The target is a heavy metal-associated domain protein from Clostridia. The site considered here is made mostly of helices and loops, with a mixture of hydrophobic, polar and charged side chains.

Target sequence: MNIKNHIIKHFIKFKVVHSIPGRLRLKVSNASKIPQEAKEYDKYVVQGLKMLDGIKDVEFNYITGSVVITYDTKKTYEEKIVKWINKVIDIVLGDFKLIEENGQDNLEFVIDTLEQKLNEAIKTI

The starting design is a 66-residue minibinder: MSKRKQILFKMVMFLMLPVFYLLKQYFKENFDTEDEETKKIIDYISERYEKFFKIFMRVKKMLEKQ

Here is the predicted structure of the unmutated complex.
């Protein structure tokens, strides 16, 4: 039985709940259900999202399910940030099989492929 | 592996692990766990979580061994 990536994506939902120039607040479904072990690694999501120039900081609140993004309005804007987050999710979930099939024995190939896809996504958003 | 690639990989793996955990919890909470189709879905999700967790831990150890 295979669970399609589009099904998995429906469980990672977010919406913009507040936006002013330079500050964006998102609400993420099911954030309170994330296990404690995973929470200590959210700094890597922050670091990875900063591949998009202009993002200054990303703060998570797992109790409220809020994500607050601060950004340089001279470099980026709300809609571009939202598109970027959606692209990151699409690429990661869309390459689930690549990671599963090659992650043990061909890790460098996986990393190179994902990096290429994410860099291309940045150029097109 | 460069620092930029290390950050990217950690982001990717960190996003995948909670996704599978949340999916597993969703099916357990909203469907009859005695139903055979639900059991198959939960087993599939559990197998994927374990596989991704092993990959993540191997890479984490490699990156910590510098």
């Amino acid at each position: 039985m295979n669970i399609k990536n589009h099904i998995i994506k429906h469980f990672i939902k977010f919406k913009v709940v507040h936006s002013i120039p330079g500050r964006l607040r998102l609400k993420v479904s099911n954030a309170s259900k994330i296990p404690q072990e995973a929470k200590e690694y959210d700094k890597y999501v922050v670091q990875g999202l900063k591949m998009l120039d202009g993002i200054k900081d990303v703060e998570f609140n797992y109790i409220t399910g809020s994500v607050v993004i601060t950004y340089d309005t001279k470099k980026t804007y709300e809609e571009k940030i939202v598109k970027w987050i959606n692209k990151v999710i699409d690429i990661v979930l869309g390459d689930f099989k690549l990671i599963e099939e090659n992650g043990q024995d061909n890790l460098e190939f996986v990393i190179d492929t994902l990096e290429q896809k994410l860099n291309e996504a940045i150029k097109t958003i | 592996m460069s620092k930029r690639k290390q950050i990217l990989f950690k982001m990717v793996m960190f996003l995948m692990l909670p996704v599978f955990y949340l999916l597993k919890q969703y099916f357990k909470e909203n469907f009859d766990t005695e139903d055979e189709e639900t059991k198959k879905i939960i087993d599939y999700i559990s197998e994927r979580y374990e596989k991704f967790f092993k990959i993540f831990m191997r890479v984490k150890k490699m990156l910590e061994k510098q």

All structures and binding changes here come from a prediction model and its scoring of the interface, not from experiments. Each candidate makes substitutions in the template, the best binder so far. The first template is the starting design, which has no reliable placement on the target.

## Candidate 1: positions 1 and 14

M1Y with F14D leaves predicted binding about the same. Binder Y1 lies against target E108 and I111, and binder D14 against target Y41 and Y44, but these contacts bring no advantage. The template stays.

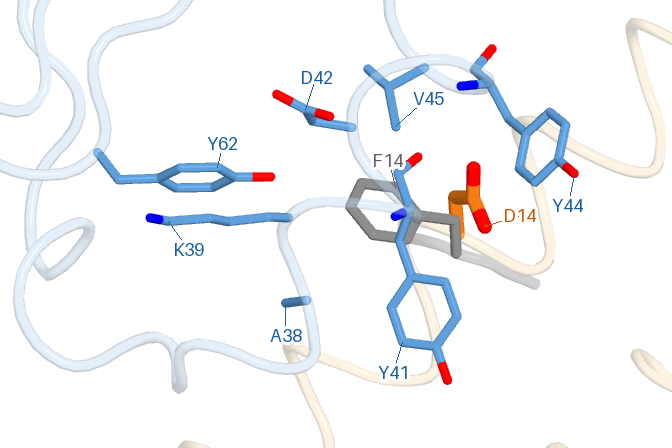
F14D near target Y41 and Y44, with the old side chain gray, the new one orange and target residues blue. Here and below, any dashes link polar atoms that lie close in one sampled model; a bond that most other predictions lack is treated as absent in the text.

## Candidate 2: positions 7 and 37

I7E and E37Y make no appreciable difference to the score. The binder has no dependable pose before or after, so there are no contacts to interpret, and neither substitution is kept.

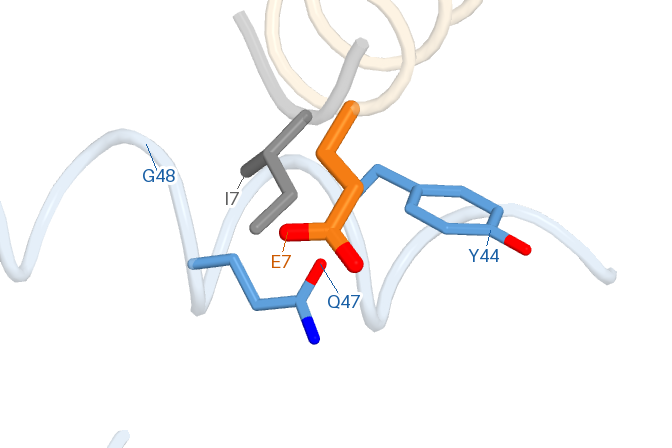
I7E with target Y44, Q47 and G48.

## Candidate 3: positions 21 and 23

Y21F with L23A is predicted to improve binding. The binder now takes a defined position, its F21 against target K33, I34 and P35 and its A23 against target I12. Losing a hydroxyl may suit the first patch, or a smaller side chain may let the helix settle closer. Both substitutions enter the template.

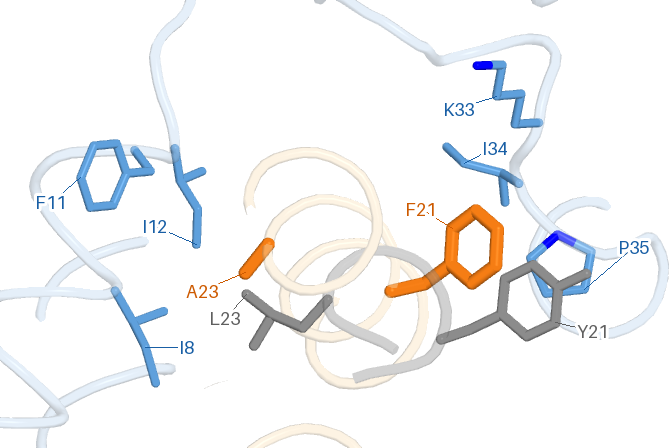
Y21F and L23A with target I12, K33, I34 and P35.

## Candidate 4: positions 7, 11 and 14

With I7K, M11Q and F14R, the modelled interface deteriorates sharply, and the pose becomes uncertain. In the template, binder M11 sits among target V45, G48, L49, W84, V88 and L118. Binder I7 meets target Q47 and M51, and binder F14 meets target Y41 and Y44. Burying polar groups on this largely hydrophobic surface probably costs too much lost hydration.

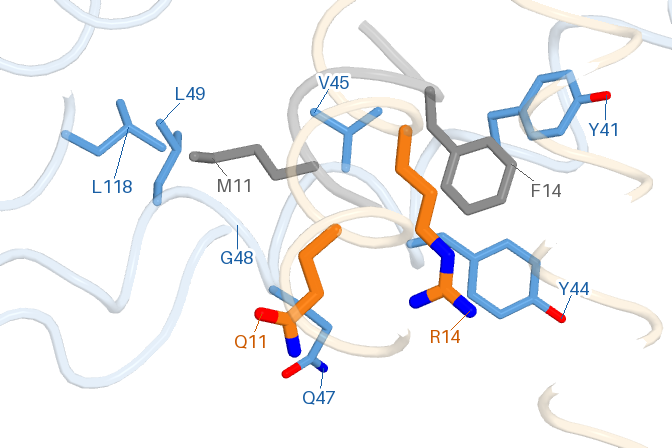
M11Q and F14R with target Y41, Y44, V45, L49 and L118.

## Candidate 5: positions 10, 14 and 55

K10I, F14K and I55N are predicted to impair binding severely. No reliable pose remains. Binder K10 had rested on target Y44, binder F14 on target Y41 and Y44, and binder I55 on target I99, E100 and G103. Losing nonpolar packing on both binder helices is a plausible cause.

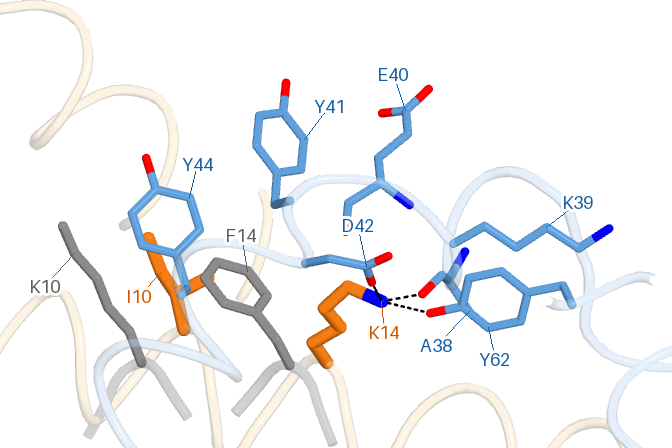
F14K and K10I near target Y41 and Y44.

## Candidate 6: positions 8, 20 and 53

L8Q, F20L and F53I are predicted to boost binding, and all are carried forward. Binder Q8 keeps leucine's contacts with target M51, E115 and L118 and adds a hydrogen bond to target N119, while binder K5 gains a salt bridge to target E115. Binder L20 retains target F96 but loses L93, and position 53 still only grazes target E37. The new polar pairs may outweigh the losses, which include binder R58's hydrogen bonds to the target backbone.

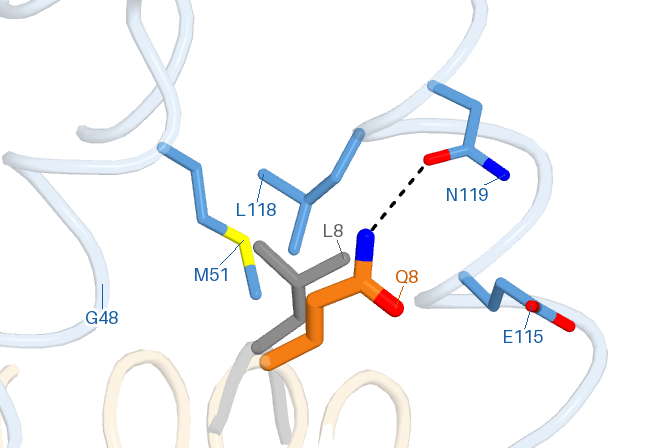
L8Q with target M51, E115, L118 and N119.

## Candidate 7: positions 7, 27 and 53

The combination of I7E, F27Y and I53F is inferior by the score. Binder position 7 loses target M51, and binder Q8 loses its bond to target N119. Position 27 keeps its partners, and position 53 meets target E37 more fully. The carboxylate at position 7 may unsettle this end of the first helix.

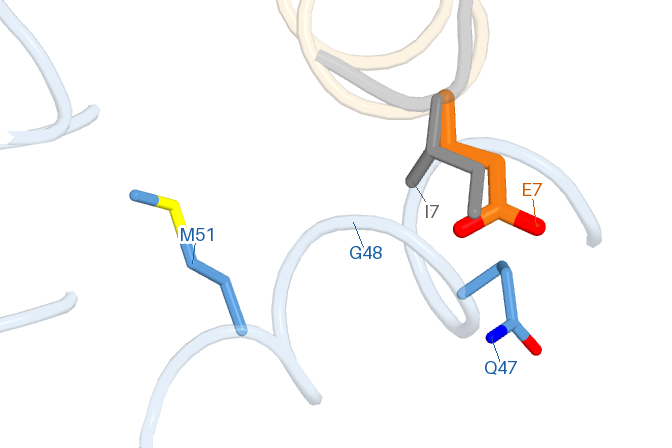
I7E beside target Q47, G48 and M51.

## Candidate 8: positions 9, 49 and 51

F9D, Y49R and K51Y are predicted to diminish binding greatly, and the binder can no longer be placed with confidence. Its F9 had covered target L107, V110 and I111, a patch likely to suit aspartate poorly. Its Y49 had hydrogen-bonded to target E37 and its K51 had brushed target E100, so those substitutions may contribute too.

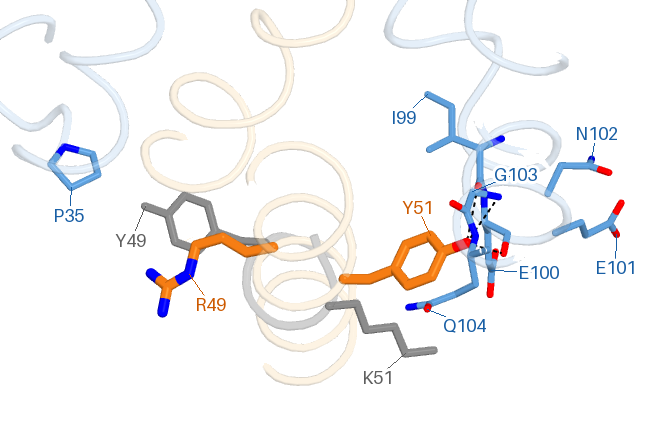
K51Y and Y49R with target P35, I99 and E100.

## Candidate 9: positions 29 and 48

After E29Y and R48Y, the modelled interface deteriorates. Binder E29 had a hydrogen bond to target N30 and a salt bridge to target K33, whereas tyrosine finds no steady partner. Binder Y48 keeps target F96 but loses the salt bridge to target E100. Binder K51 takes over that pairing, so the loss at position 29 may matter more.

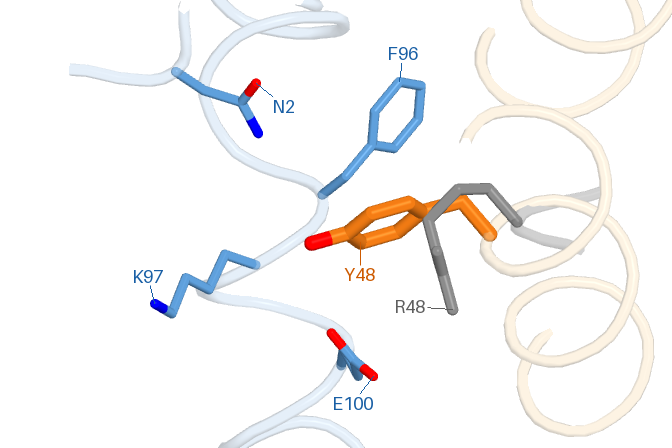
R48Y near target F96 and E100.

## Candidate 10: positions 8, 21 and 51

A binder with Q8L, F21I and K51H is far inferior by the score and lacks a trustworthy pose. Leucine cannot hydrogen-bond to target N119, and isoleucine offers no ring to target K33, I34 and P35. Binder K51 had only skimmed target E100. An earlier template held its pose with L8, so that reversal alone seems an insufficient explanation.

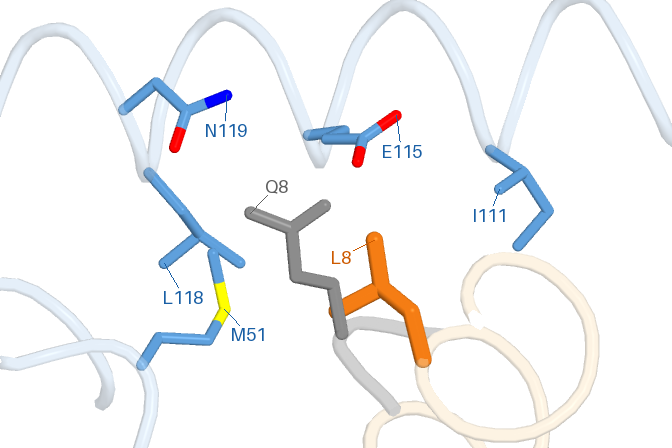
Q8L with target M51, E115, L118 and N119.

## Candidate 11: positions 21 and 48

F21H and R48M leave the score essentially level, and the template stands. Binder H21 keeps only target P35, while binder M48 keeps target F96 and gives up E100. Compensation seems likely, as binder Q25 reaches target K33 and binder K51 pairs with target E100. Arginine at position 48 therefore appears replaceable.

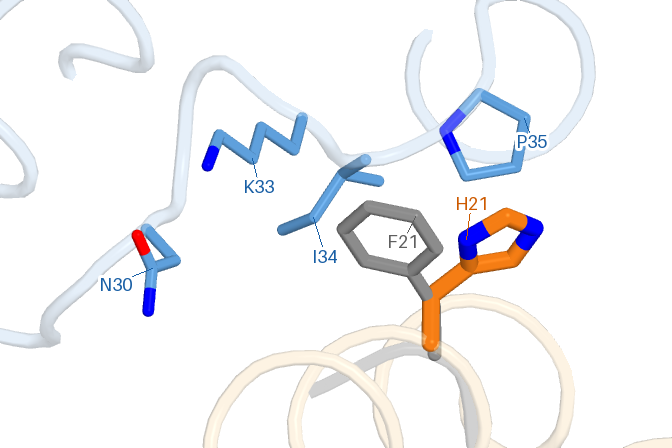
F21H beside target K33, I34 and P35.

## Candidate 12: positions 10 and 37

With K10Y and E37F, the modelled interface improves, and both join the template. Binder Y10 meets target Y44 as lysine did, but offers a broader surface. Binder F37 reaches target I7, where glutamate had no lasting contact. Either gain in nonpolar packing could be responsible, perhaps helped by binder L63 now touching target Y41.

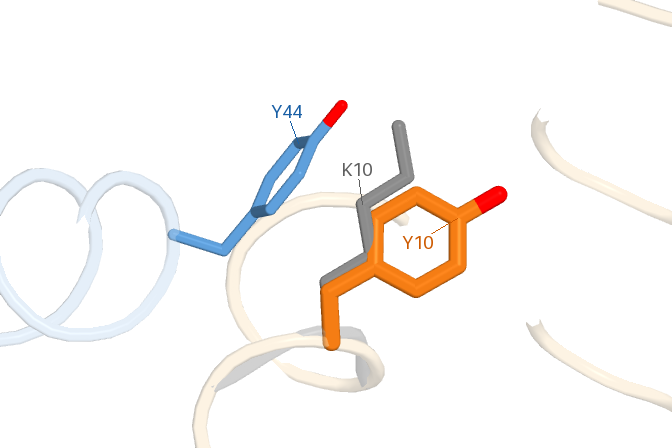
K10Y beside target Y44.

## Candidate 13: positions 19 and 21

V19A with F21E is predicted to impair binding. Binder position 19 leaves target V92 and L93 for target I12, and binder E21 hardly reaches target K33, losing the ring's other partners. The pose shifts, and binder R4 and Q8 lose their hydrogen bonds to target N119. Hydrophobic bulk in mid-helix probably helps hold the whole helix in register.

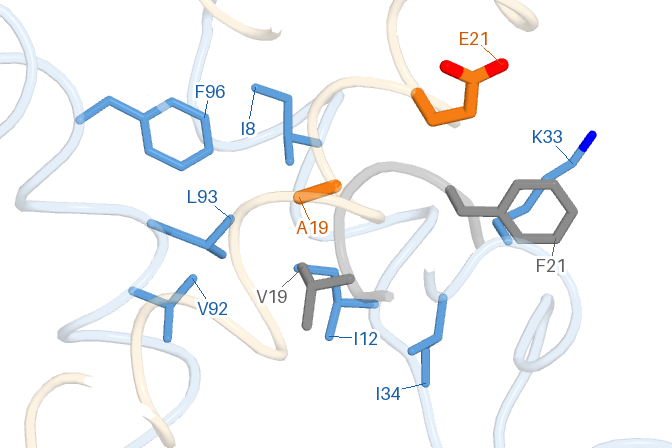
V19A and F21E with target I12, K33, V92 and L93.

## Candidate 14: positions 19 and 48

Pairing V19A with R48F is predicted to diminish binding markedly. Binder A19 again trades target V92 and L93 for I12, and the pose moves at the expense of the bonds to target N119. Binder F48 touches target E100 without a salt bridge and loses target F96. The recurring shift points to V19A, although it is not tested alone.

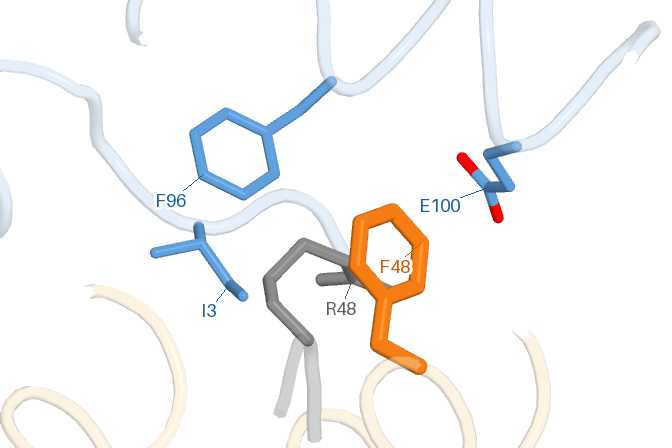
R48F with target I3, F96 and E100.

## Candidate 15: positions 7, 11 and 44

Under I7A, M11F and Y44F, the modelled interface deteriorates badly. Binder A7 loses target M51 and scarcely reaches target Q47. Binder F44, lacking a hydroxyl, loses hydrogen bonds to target N2 and N5. Binder F11 keeps methionine's neighbours, but its rigid ring may fit them less well. The bonds to target N119 also disappear.

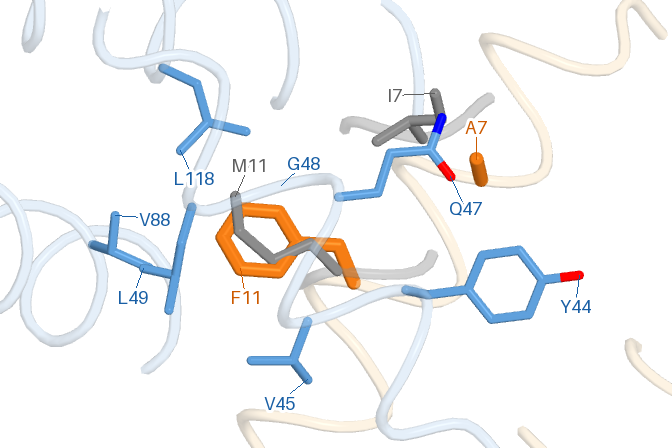
M11F and I7A with target V45, Q47, L49, V88 and L118.

## Candidate 16: positions 7, 22 and 37

I7Y, L22R and F37M give a design that is inferior by the score. Binder position 7 exchanges target M51 for Y44, position 22 exchanges target I34 for F11, and position 37 loses target I7. The binder shifts, possibly to accommodate the larger tyrosine and arginine, and its Q8 leaves target M51 and E115.

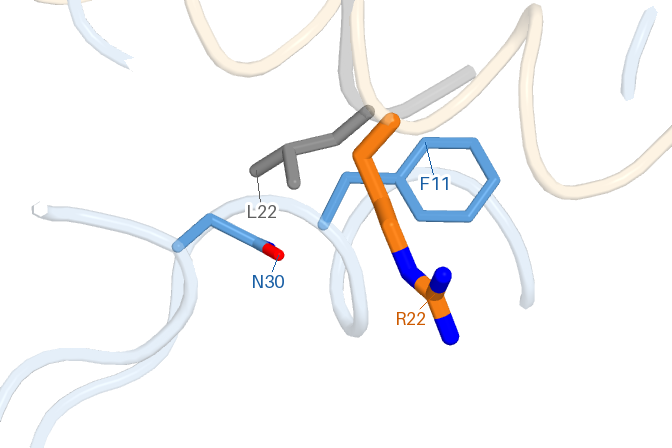
L22R near target F11 and N30, with the old binder laid onto the new pose.

## Candidate 17: positions 12, 25 and 27

The design with V12I, Q25E and F27A is superior by the score and becomes the template. Binder I12 keeps target V92 and L114 and also reaches target I91 and L118. Binder E25 stays on target N30, and binder A27 on target F11. Isoleucine's extra carbon plausibly fills spare hydrophobic space, though its effect is not isolated.

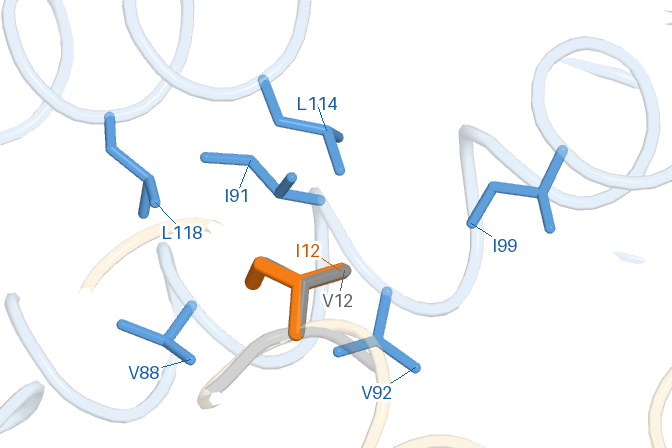
V12I among target I91, V92, L114 and L118.

## Candidate 18: positions 15, 20 and 62

L15R, L20G and M62R are predicted to impair binding drastically, leaving no credible pose. Binder L15 had lain against target V45 and V92, binder L20 against target F96, and binder M62 against target L107. Arginine probably suits these nonpolar partners poorly, while glycine removes packing and tends to destabilize a helix.

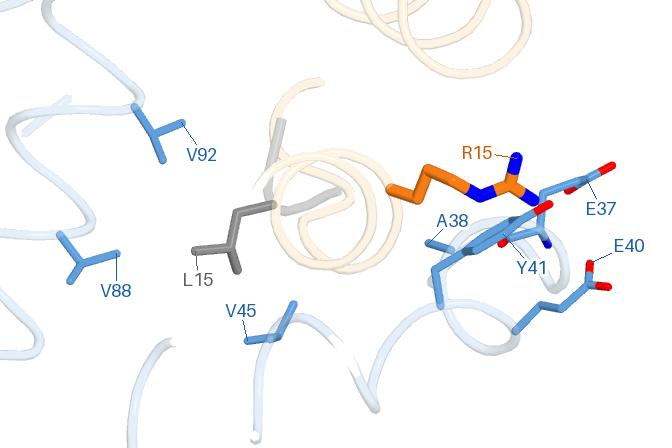
L15R near target V45, V88 and V92, with the variant laid onto the earlier design's pose.

## Candidate 19: positions 8 and 44

Q8L with Y44F is predicted to diminish binding steeply. Binder L8 touches target I111 and E115 but loses target M51, L118 and the bond to N119. Binder F44 keeps target K4 and I8 but loses the bond to target N5. Nearby salt bridges also rearrange. The amide and hydroxyl may help align the two helices on the target.

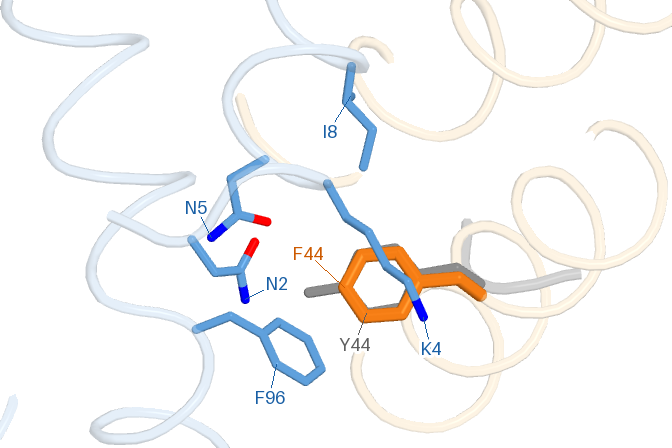
Binder Y44F with target K4, N5 and I8.

## What the target wants

Candidate 17 is the best design overall, far superior to the start by the score and with a confidently modelled interface. It carries L8Q, K10Y, V12I, F20L, Y21F, L23A, Q25E, F27A, E37F and F53I.

Final sequence: MSKRKQIQFYMIMFLMLPVLFLAKEYAKENFDTEDEFTKKIIDYISERYEKFIKIFMRVKKMLEKQ

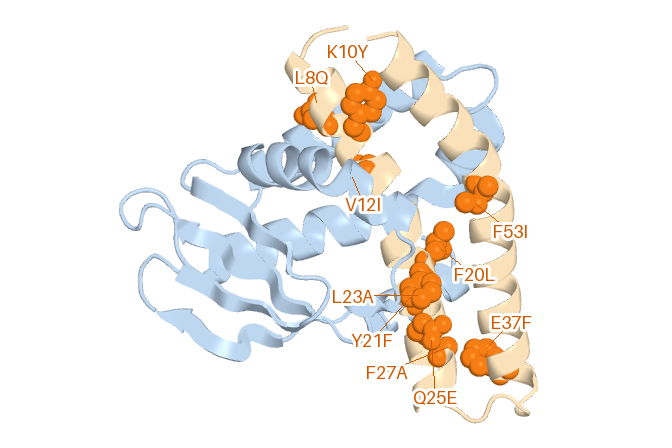
The final complex, with the target pale blue, the binder pale orange and side chains that differ from the start as orange spheres.

The predictions favor a continuous hydrophobic face on the binder's first helix, though the grouped substitutions make each assignment an inference. Binder M11, I12, L15 and V19 supply aliphatic side chains to a target surface that includes V45, V88, V92 and L118. Rings suit the flanks: binder F9 on target L107 and I111, binder Y10 and F14 on target Y44, and binder F21 by target P35, where histidine also seems tolerated. On the second helix, binder F37 and I55 extend the packing to target I7 and I99.

Around this core, the predictions favor specific polar partners: binder Q8 for target N119, binder Y44 for target N5, binder E29 for target K33, and a positive side chain within reach of target E100. They disfavor placing charges on the hydrophobic face, shrinking core side chains such as binder V19, and replacing the binder's Q8 and Y44 with nonpolar residues of similar size.